# Fitting a Nanobody to a CheW-like Domain

The target is a CheW-like domain-containing protein from Natrialbaceae, and the sequence shown may be one domain of it. CheW-like domains are best known from the adaptor proteins of bacterial and archaeal chemotaxis.

The site poses a mixed chemical problem. Apolar side chains lie close to acidic and basic ones, and stretches of backbone are open to hydrogen bonding. A binder must cover the apolar surface without leaving the charged and polar groups unanswered. The binder here is a nanobody, a single antibody domain that reaches its target mainly through three loops, CDR1, CDR2 and CDR3.

No laboratory measurement was made: the structures are computed, and so is every verdict of better or worse. Residues are numbered sequentially along each chain, not by an antibody scheme.

Target sequence: MTSRPTSGPADESDNSPTGDRWTVLAFTVGADRYCISLSAVDAVVGVTEADPLESAPDPWNAGTVTVDGTPVRVVDLPRVFSAGTVERVDDPALVVLTADAVGSDATGTAAESSSQRYGWLVDDVGVTETVDPATIQPVRTSARVIRGQVVLESGRAMVLDERVMHVRK

Starting nanobody: EVQLVESGGGLVQAGGSLRLSCAASGSTSSYLKAGWYRQAPGKQRVVVASIYPFGFERYSNSVKGRFTISRDNAKNTVYLQMNSLKPEDTAVYYCWLLQDGGGHYWGQGTQVTVSS

In silico complex, binder last:
């Protein structure tokens, strides 16, 4: 079932009416739905051995999973976003972020050390959806890591800002 | 760092109401999610209700329709309105806050006792 849109910039004229489309990947953590720009996603892989990740004392650094030969540091979003004990789903997924999606000024030197690859462990990954960026409802409160909210076909989702999720405070 | 102070607990008869408050203080505090948890004697601490600053509210099945979580972002305060209280609601209630950027903070707890 191939569904890749043929309306990409290379496949249609440069003045496509949808040239500024915003495509997101939706996913679930607990009872909550989130999404991230698809441009920030390098891969989505299944995780069959999540138990060692649960024993890590810091869910922001829950361990490393190798994806296509690249070590990926795992952020355990279910443990980050919940107080108390997390009941692990049977088939969690790892949303692997691109190298340039992760915070650009995290180092204290002039050299950027953003060679660290990150992946978000999530409970379930949905489909990609294309949305009008104008429909994103900005969040006015203090939560820097949430850009806003959007209504997807799969339901309302909170838009995460991957660039600030891994930046030290 | 963030400090959380709960208030509003106490003794109330079944069918009564209480309103718990959780004031957050500290440096520039911002939160991604807040909630109320409770712990009855000998039991694990369990979620009662949670809220994002933007209005996503969740409730445990045992309190739906009776409890309401709410927030006042200007005061950095989260509330739990508890109506139609039952003896089963007797517990220490803890405020919890997930700080933007990852820190988890707990209040000291406030006792709620519902007499029959």
């Amino acid at each position: 079932m191939t569904s890749r849109p043929t309306s990409g910039p290379a496949d249609e004229s440069d003045n496509s009416p949808t040239g500024d489309r915003w495509t997101v990947l939706a996913f679930t953590v607990g009872a909550d739905r989130y999404c991230i720009s698809l441009s920030a996603v390098d891969a989505v892989v299944g995780v069959t051995e999540a138990d060692p990740l649960e024993s890590a004392p810091d869910p922001w650094n829950a361990g490393t999973v190798t994806v296509d030969g690249t070590p990926v540091r795992v952020v355990d979003l279910p443990r980050v976003f919940s107080a108390g004990t997390v009941e692990r789903v049977d088939d969690p997924a790892l949303v692997v972020l691109t190298a340039d999606a992760v915070g650009s000024d995290a180092t204290g030197t002039a050299a950027e050390s953003s060679s660290q690859r990150y992946g978000w462990l999530v409970d379930d990954v949905g489909v990609t959806e294309t949305v009008d960026p104008a429909t994103i409802q900005p969040v006015r409160t203090s939560a820097r890591v949430i850009r806003g909210q959007v209504v997807l076909e799969s339901g309302r989702a909170m838009v995460l800002d991957e660039r600030v999720m891994h930046v030290r405070k | 760092e963030v400090q959380l102070v709960e208030s509003g607990g106490g003794l109330v008869q079944a069918g009564g109401s209480l309103r718990l408050s959780c004031a957050a203080s500290g440096s520039t505090s911002s939160y991604l999610k807040a909630g109320w948890y409770r712990q009855a004697p000998g039991k694990q601490r369990v979620v009662v209700a949670s809220i994002y600053p933007f209005g996503f509210e969740r409730y445990s099945n045992s309190v739906k329709g009776r409890f309401t979580i709410s927030r006042d972002n200007a005061k950095n305060t989260v509330y739990l309105q508890m109506n139609s209280l039952k003896p089963e609601d007797t517990a220490v209630y803890y405020c919890w806050l997930l700080q933007d950027g990852g820190g988890h903070y707990w209040g000291q707890g406030t006792q709620v006792t519902v007499s029959s």

In the starting model, the binder's K33 (CDR1) and R58 (CDR2) formed salt bridges with the target's D32, while D100 (CDR3) paired with the target's R144. Y52 and F54 (CDR2) covered apolar surface around I146. W96 and L98 (CDR3) lay against A83 and F81, and H104 formed a hydrogen bond to the backbone of V80. Each step below altered the working design, which was replaced only when a swap improved on it.

## 1. S30N/D100Y

The S30N/D100Y pair decreased predicted affinity, so the starting sequence remained the working design. S30, in CDR1, had rested against the target's S142. D100, in CDR3, had formed a salt bridge with R144 and hydrogen bonds to the backbone of R144 and V145. Neither new side chain was placed confidently. Tyrosine has no negative charge to offer R144, a likely reason for the drop, though the pair cannot be separated.

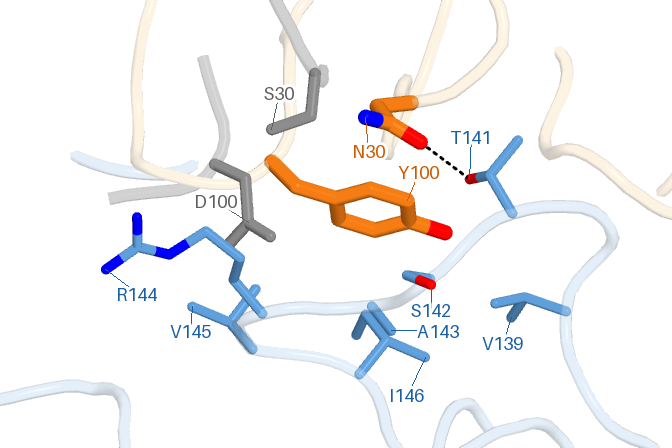
S30N/D100Y near target residues S142, A143, R144 and V145, with the old side chains in gray, the new ones in orange and the target's residues in blue. These views use one predicted model apiece and draw its polar contacts as dashes; the discussion ignores those that don't recur across predictions.

## 2. L98N

With L98N, predicted affinity decreased, and the working design was kept. L98 sits in CDR3, where its apolar side chain lay against the target's F81. The model gave no reliable position for the asparagine. A polar amide is a poor match for an aromatic ring that had been covered by leucine, which probably explains the result.

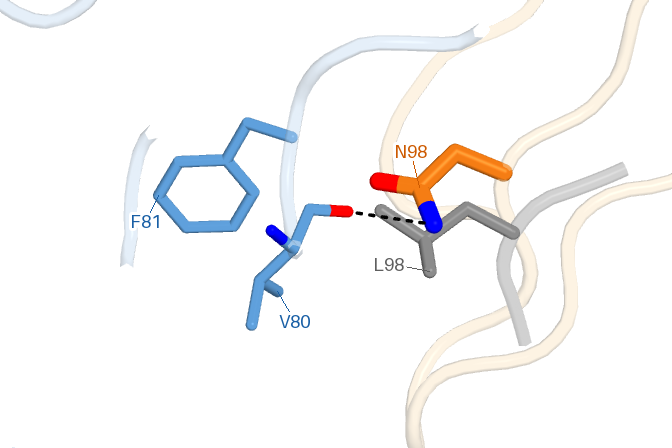
L98N beside target residues V80 and F81.

## 3. W96Y

The W96Y swap lowered predicted affinity and was not carried forward. W96, also in CDR3, had covered the target's small A83. Tyrosine is still aromatic, but it is smaller and carries a polar hydroxyl. The likeliest reading is that the site makes use of tryptophan's larger apolar surface, although the new side chain was too uncertainly placed to show what was lost.

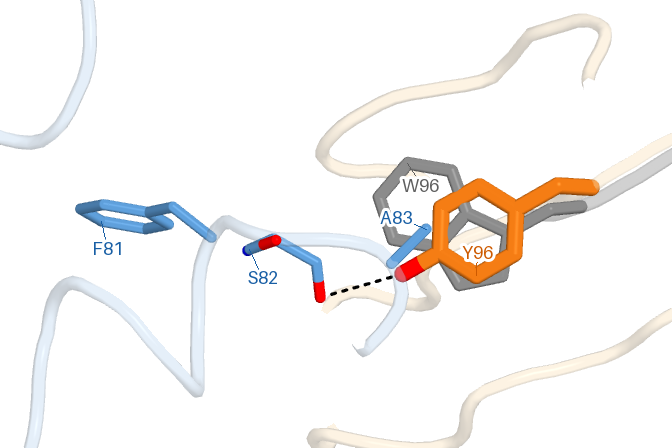
W96Y near target residues F81, S82 and A83.

## 4. Y52I/G102P

Y52I/G102P brought a decrease in predicted affinity, leaving the working design unchanged. In CDR2, Y52 had formed hydrogen bonds to the target's D32 and Y34 while lying against D32, I146 and M158. G102, in CDR3, had only grazed W60. Isoleucine's side chain cannot form hydrogen bonds, and proline is far more rigid than glycine. Without a dependable pose for either residue, the loss cannot be assigned to one of them.

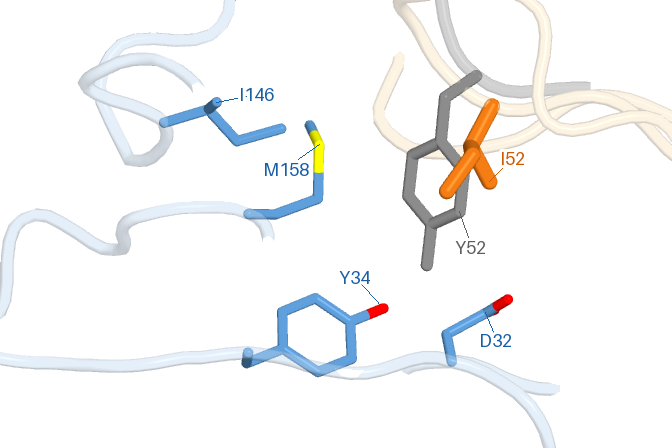
Y52I near target residues D32, Y34, I146 and M158.

## 5. K33V/Y52W

Predicted affinity decreased again with K33V/Y52W, and the working design stood. K33, in CDR1, had formed a salt bridge with the target's D32 and a hydrogen bond to the backbone of F81. Valine can do neither with its side chain, so D32 probably lost a favorable partner. Y52W kept an aromatic ring at its position but came with K33V, so its own effect is unknown. Both replacements were modeled without confidence.

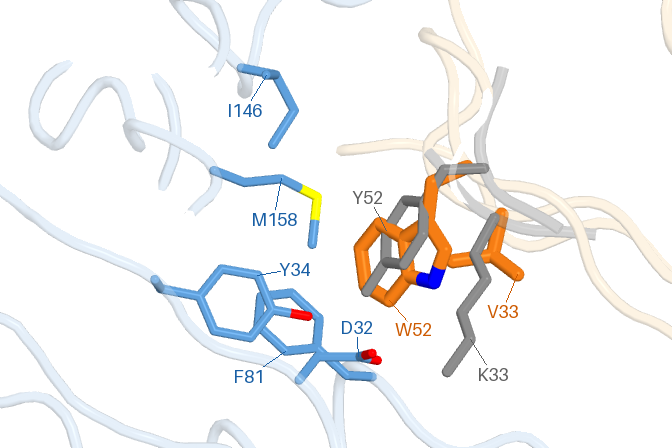
K33V/Y52W near target residues D32, Y34, F81, I146 and M158.

## 6. F54S/R58K

The F54S/R58K pair decreased predicted affinity and was set aside. F54, in CDR2, had spread over the target's V139, I146 and Q149. R58, in the same loop, had lain against A31 and formed a salt bridge with D32. Serine gives up most of phenylalanine's apolar surface, whereas lysine keeps arginine's positive charge. Neither residue settled into a trustworthy position, so the contacts do not show which swap was responsible.

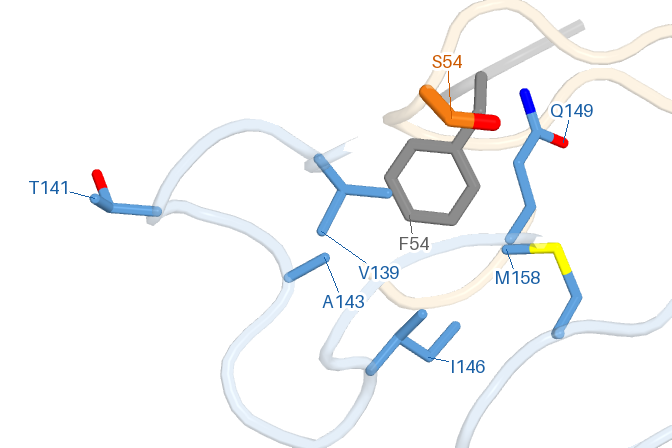
F54S near target residues V139, I146, Q149 and M158.

## 7. D100S

D100S, made alone, decreased predicted affinity; the working design retained its aspartate. That CDR3 residue had joined a salt bridge with the target's R144 to hydrogen bonds with the backbone of R144 and V145. Serine is polar but neutral, so it cannot replace the charge pairing. This is the probable cause, and it agrees with the result of D100Y/S30N, even though the serine's own position was unclear.

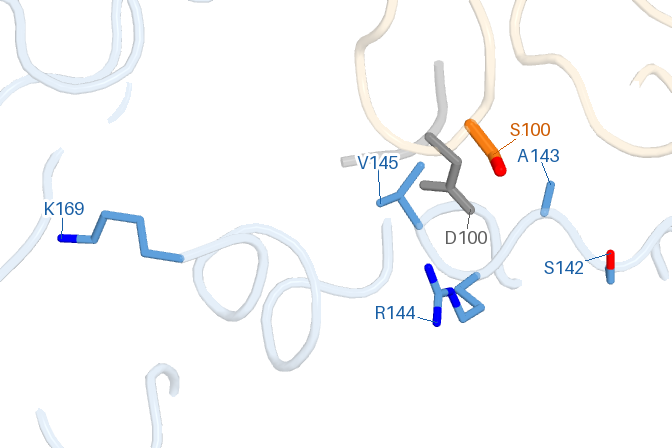
D100S near target residues S142, A143, R144 and V145.

## 8. P53N/G101S

For P53N/G101S, predicted affinity decreased, and neither swap was kept. P53, in CDR2, had rested on the target's T141. G101, in CDR3, had been only on the fringe of W60, R144, V145 and K169. Both swaps introduced polar side chains, but neither was modeled in a dependable position. The contacts offer no firm explanation, and the two effects remain tangled.

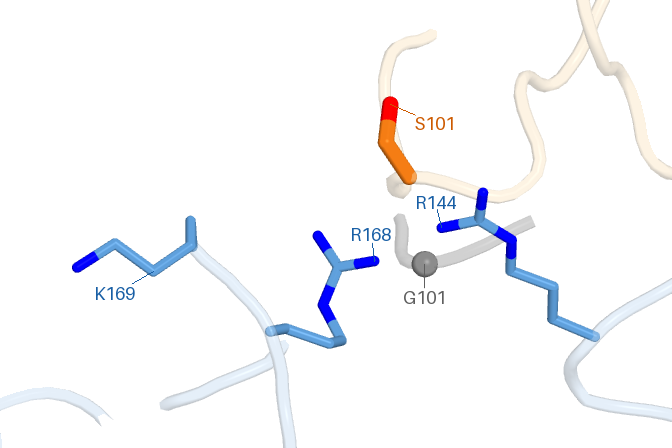
G101S near target residues R144, R168 and K169.

## 9. F54V/W96L

F54V/W96L also decreased predicted affinity, so the starting sequence was still the working design. F54 had covered the target's V139, I146 and Q149 from CDR2, and W96 had covered A83 from CDR3. Both replacements are apolar but smaller. Since W96Y alone had also reduced predicted affinity, the loss of tryptophan may well have contributed. The part played by F54V cannot be isolated, and no confident new contacts were available to settle it.

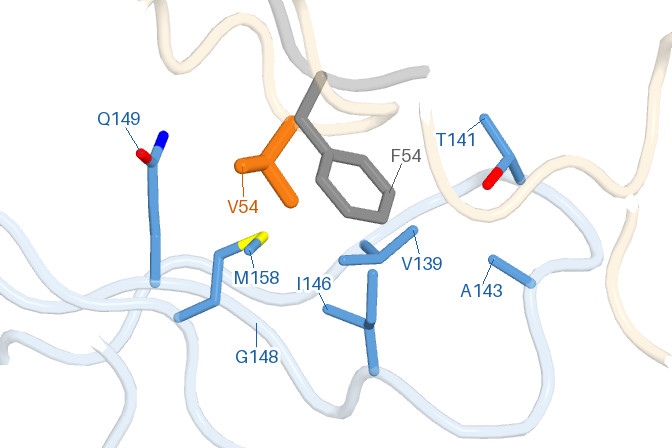
F54V near target residues V139, I146, G148 and Q149.

## 10. G101D/G102L

The G101D/G102L pair increased predicted affinity and became the working design. Both residues lie in CDR3. L102 now reached the target's W60, V80, F81 and V145, where glycine had merely skirted W60. D101 came only loosely near K169. Elsewhere, Y52 lost its hydrogen bond to Y34 and its contact with I146, and D100 lost its hydrogen bond to the backbone of R144. The new apolar cover from leucine plausibly outweighed those losses, but the pair was tested only together.

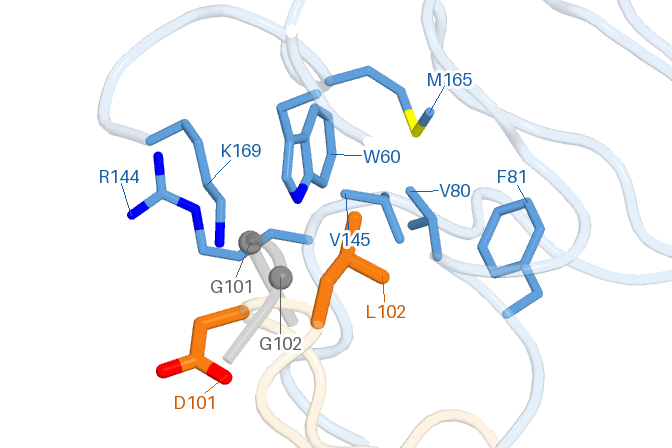
G101D/G102L near target residues W60, V80, F81, V145 and K169.

## 11. Y52F/L98I

Y52F/L98I decreased predicted affinity, and G101D/G102L remained the working design. F52 lay against the target's D32 and M158 but lacked the hydroxyl with which Y52 had hydrogen bonded to D32. I98 still touched F81. Nearby, F56 lost its contact with R156, and L102 lost its contact with F81. These changes fit a somewhat looser interface, but they do not reveal which swap caused it.

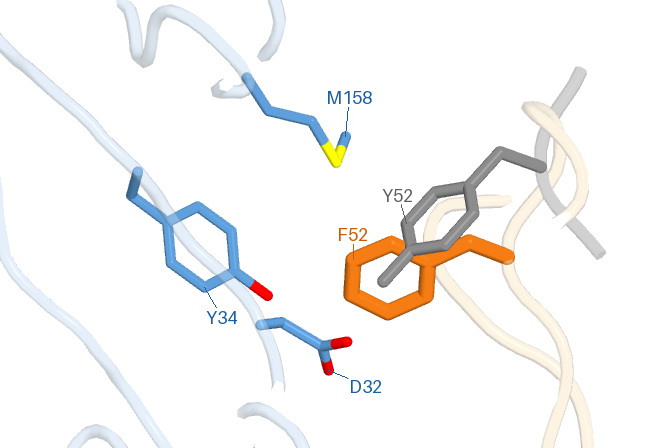
Y52F near target residues D32, Y34 and M158.

## 12. S30V/K33N

After S30V/K33N, predicted affinity decreased, and the working design did not change. In CDR1, S30 had formed a hydrogen bond to the target's S142, which valine's side chain cannot do. K33 had paired with D32 and formed a hydrogen bond to the backbone of F81. Asparagine is polar but uncharged, so losing the positive charge opposite D32 is a likely contributor, as it was with K33V. The new side chains could not be placed reliably, and the pair leaves S30V unresolved.

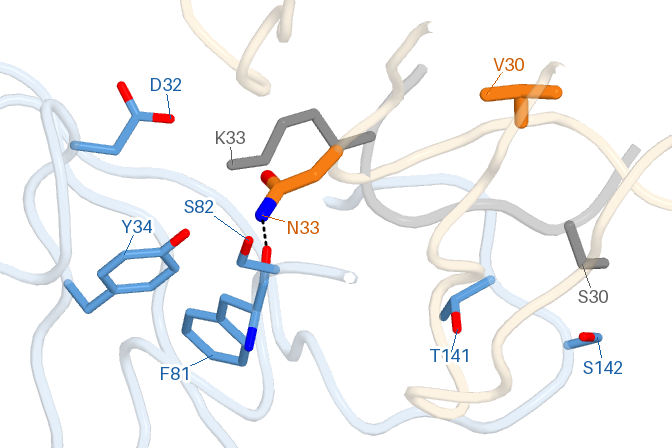
S30V/K33N near target residues D32, F81, T141 and S142.

## 13. L32I/Y52L

L32I/Y52L increased predicted affinity, and both swaps entered the working design. In CDR1, I32 touched the target's F81 and A143 as well as V145 and I146, which L32 had already met. In CDR2, L52 gave up tyrosine's hydrogen bond to D32 but stayed against D32 and M158. F56 also gained contact with M158, while D100 lost A143 and L102 lost F81. Wider apolar contact from I32 may account for the gain, though L52 could share in it.

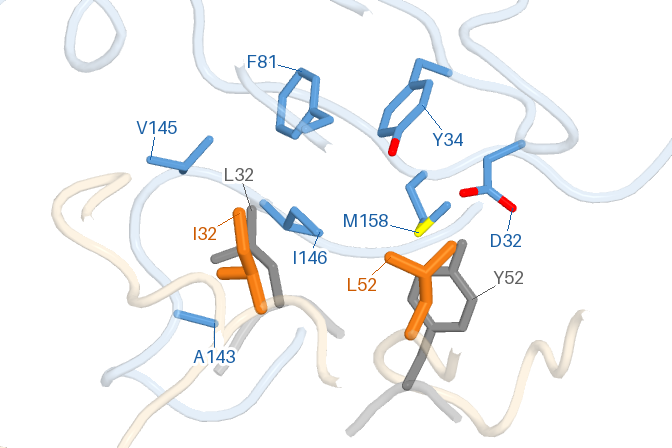
L32I/Y52L near target residues D32, F81, V145, I146 and M158.

## 14. L102I

The L102I swap decreased predicted affinity, so L102 stayed. This CDR3 leucine had covered the target's W60, V145 and M165, whereas isoleucine kept only W60. D100 regained contact with A143 and a hydrogen bond to the backbone of R144, yet the overall result was still worse. Leucine and isoleucine are equally large and similarly apolar, so the difference probably lies in shape: here the branched isoleucine covered less of the surface.

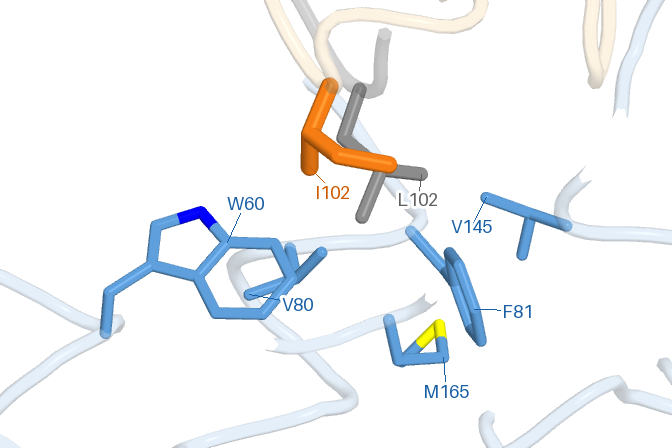
L102I near target residues W60, V145 and M165.

## 15. F54S

F54S, this time on its own, increased predicted affinity by a large margin and joined the working design. F54 had been lying against the target's V139, G148 and Q149, and S54 instead touched M158. CDR1 drew new contacts: S30 met A143, and Y31 met T141, with its backbone also forming a hydrogen bond to that residue. F56 lost M158, and L102 lost V145. The smaller serine may have let the loops settle differently, but the contacts do not fully explain so large a gain. The earlier F54S/R58K result came from a different background and included a second swap, so the two do not conflict.

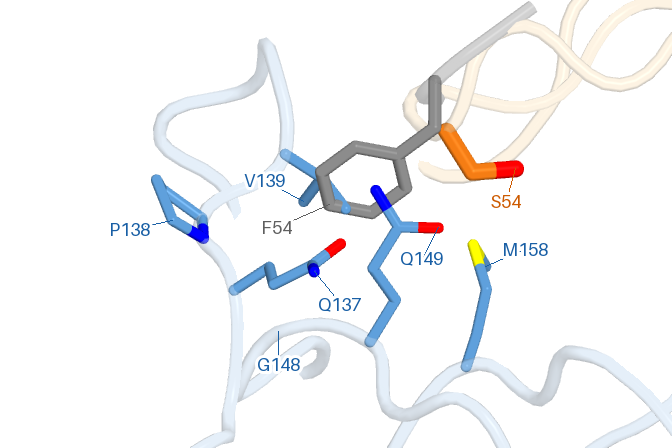
F54S near target residues V139, G148, Q149 and M158.

## 16. F56N/H104L

F56N/H104L sharply decreased predicted affinity, and the working design was left intact. F56, in CDR2, had only brushed the target's D32, and N56 sat loosely near R156. H104, in CDR3, had formed a hydrogen bond to the backbone of V80 while lying against A83. Leucine kept A83 but cannot form that bond. Also lost were K33's bond to the backbone of F81, Q44's hydrogen bond to T85 and W96's contact with F81. Losing the histidine's polar contact is a plausible cause, but F56N was not tested separately.

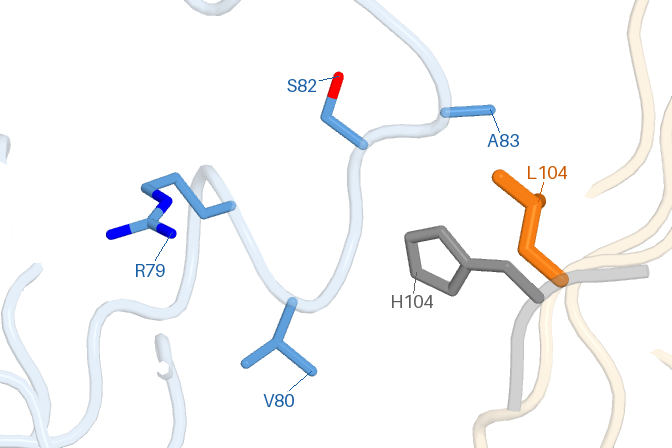
H104L near target residues V80, S82 and A83.

## The final design

The best design overall was the working design from F54S, which carries L32I, Y52L, F54S, G101D and G102L. Its predicted affinity is far higher than that of the starting nanobody, and its interface was modeled with confidence.

Final nanobody: EVQLVESGGGLVQAGGSLRLSCAASGSTSSYIKAGWYRQAPGKQRVVVASILPSGFERYSNSVKGRFTISRDNAKNTVYLQMNSLKPEDTAVYYCWLLQDDLGHYWGQGTQVTVSS

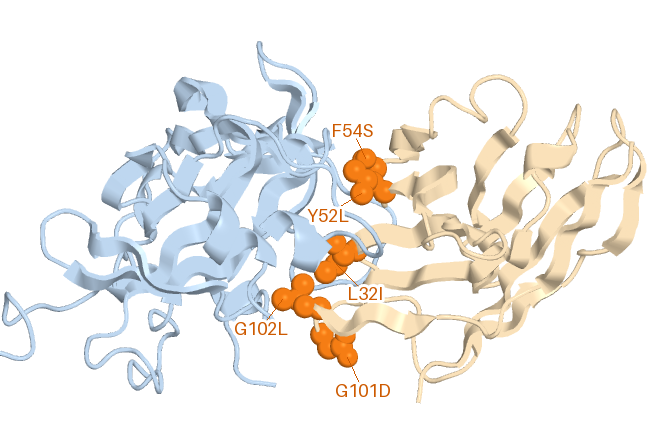
The whole final complex, with the target in pale blue, the binder in pale orange and the side chains that differ from the start as orange spheres.

## What this target wants from a binder

The predictions favor charge where the target is charged. An acidic side chain at binder position 100 suits the target's R144: D100S failed to improve the design alone, and D100Y did no better in a pair. A basic side chain at position 33 suits D32, although both replacements there were tested with partners.

Around F81 and A83, the predictions favor a large apolar surface. Tryptophan at 96 and leucine at 98 are the side chains to keep; W96Y and L98N each lowered predicted affinity alone. At 102, leucine is favored over isoleucine for covering W60 and M165. Its advantage over glycine was seen only alongside G101D.

Histidine at 104 appears worth keeping for its hydrogen bond to the backbone of V80, with the caution that H104L was tested only with F56N.

CDR2 calls for more care. Serine at 54 was strongly favored in the later design, so a large aromatic residue is not required there, but that preference may depend on the surrounding sequence. Leucine at 52 and isoleucine at 32 were favored as a pair, and their separate contributions remain unknown.

What to avoid, then, is neutralizing the charges that face D32 and R144, shrinking W96, or placing a polar side chain against F81. A swap that fails in one background may also deserve another trial, alone, after the rest of the interface has changed.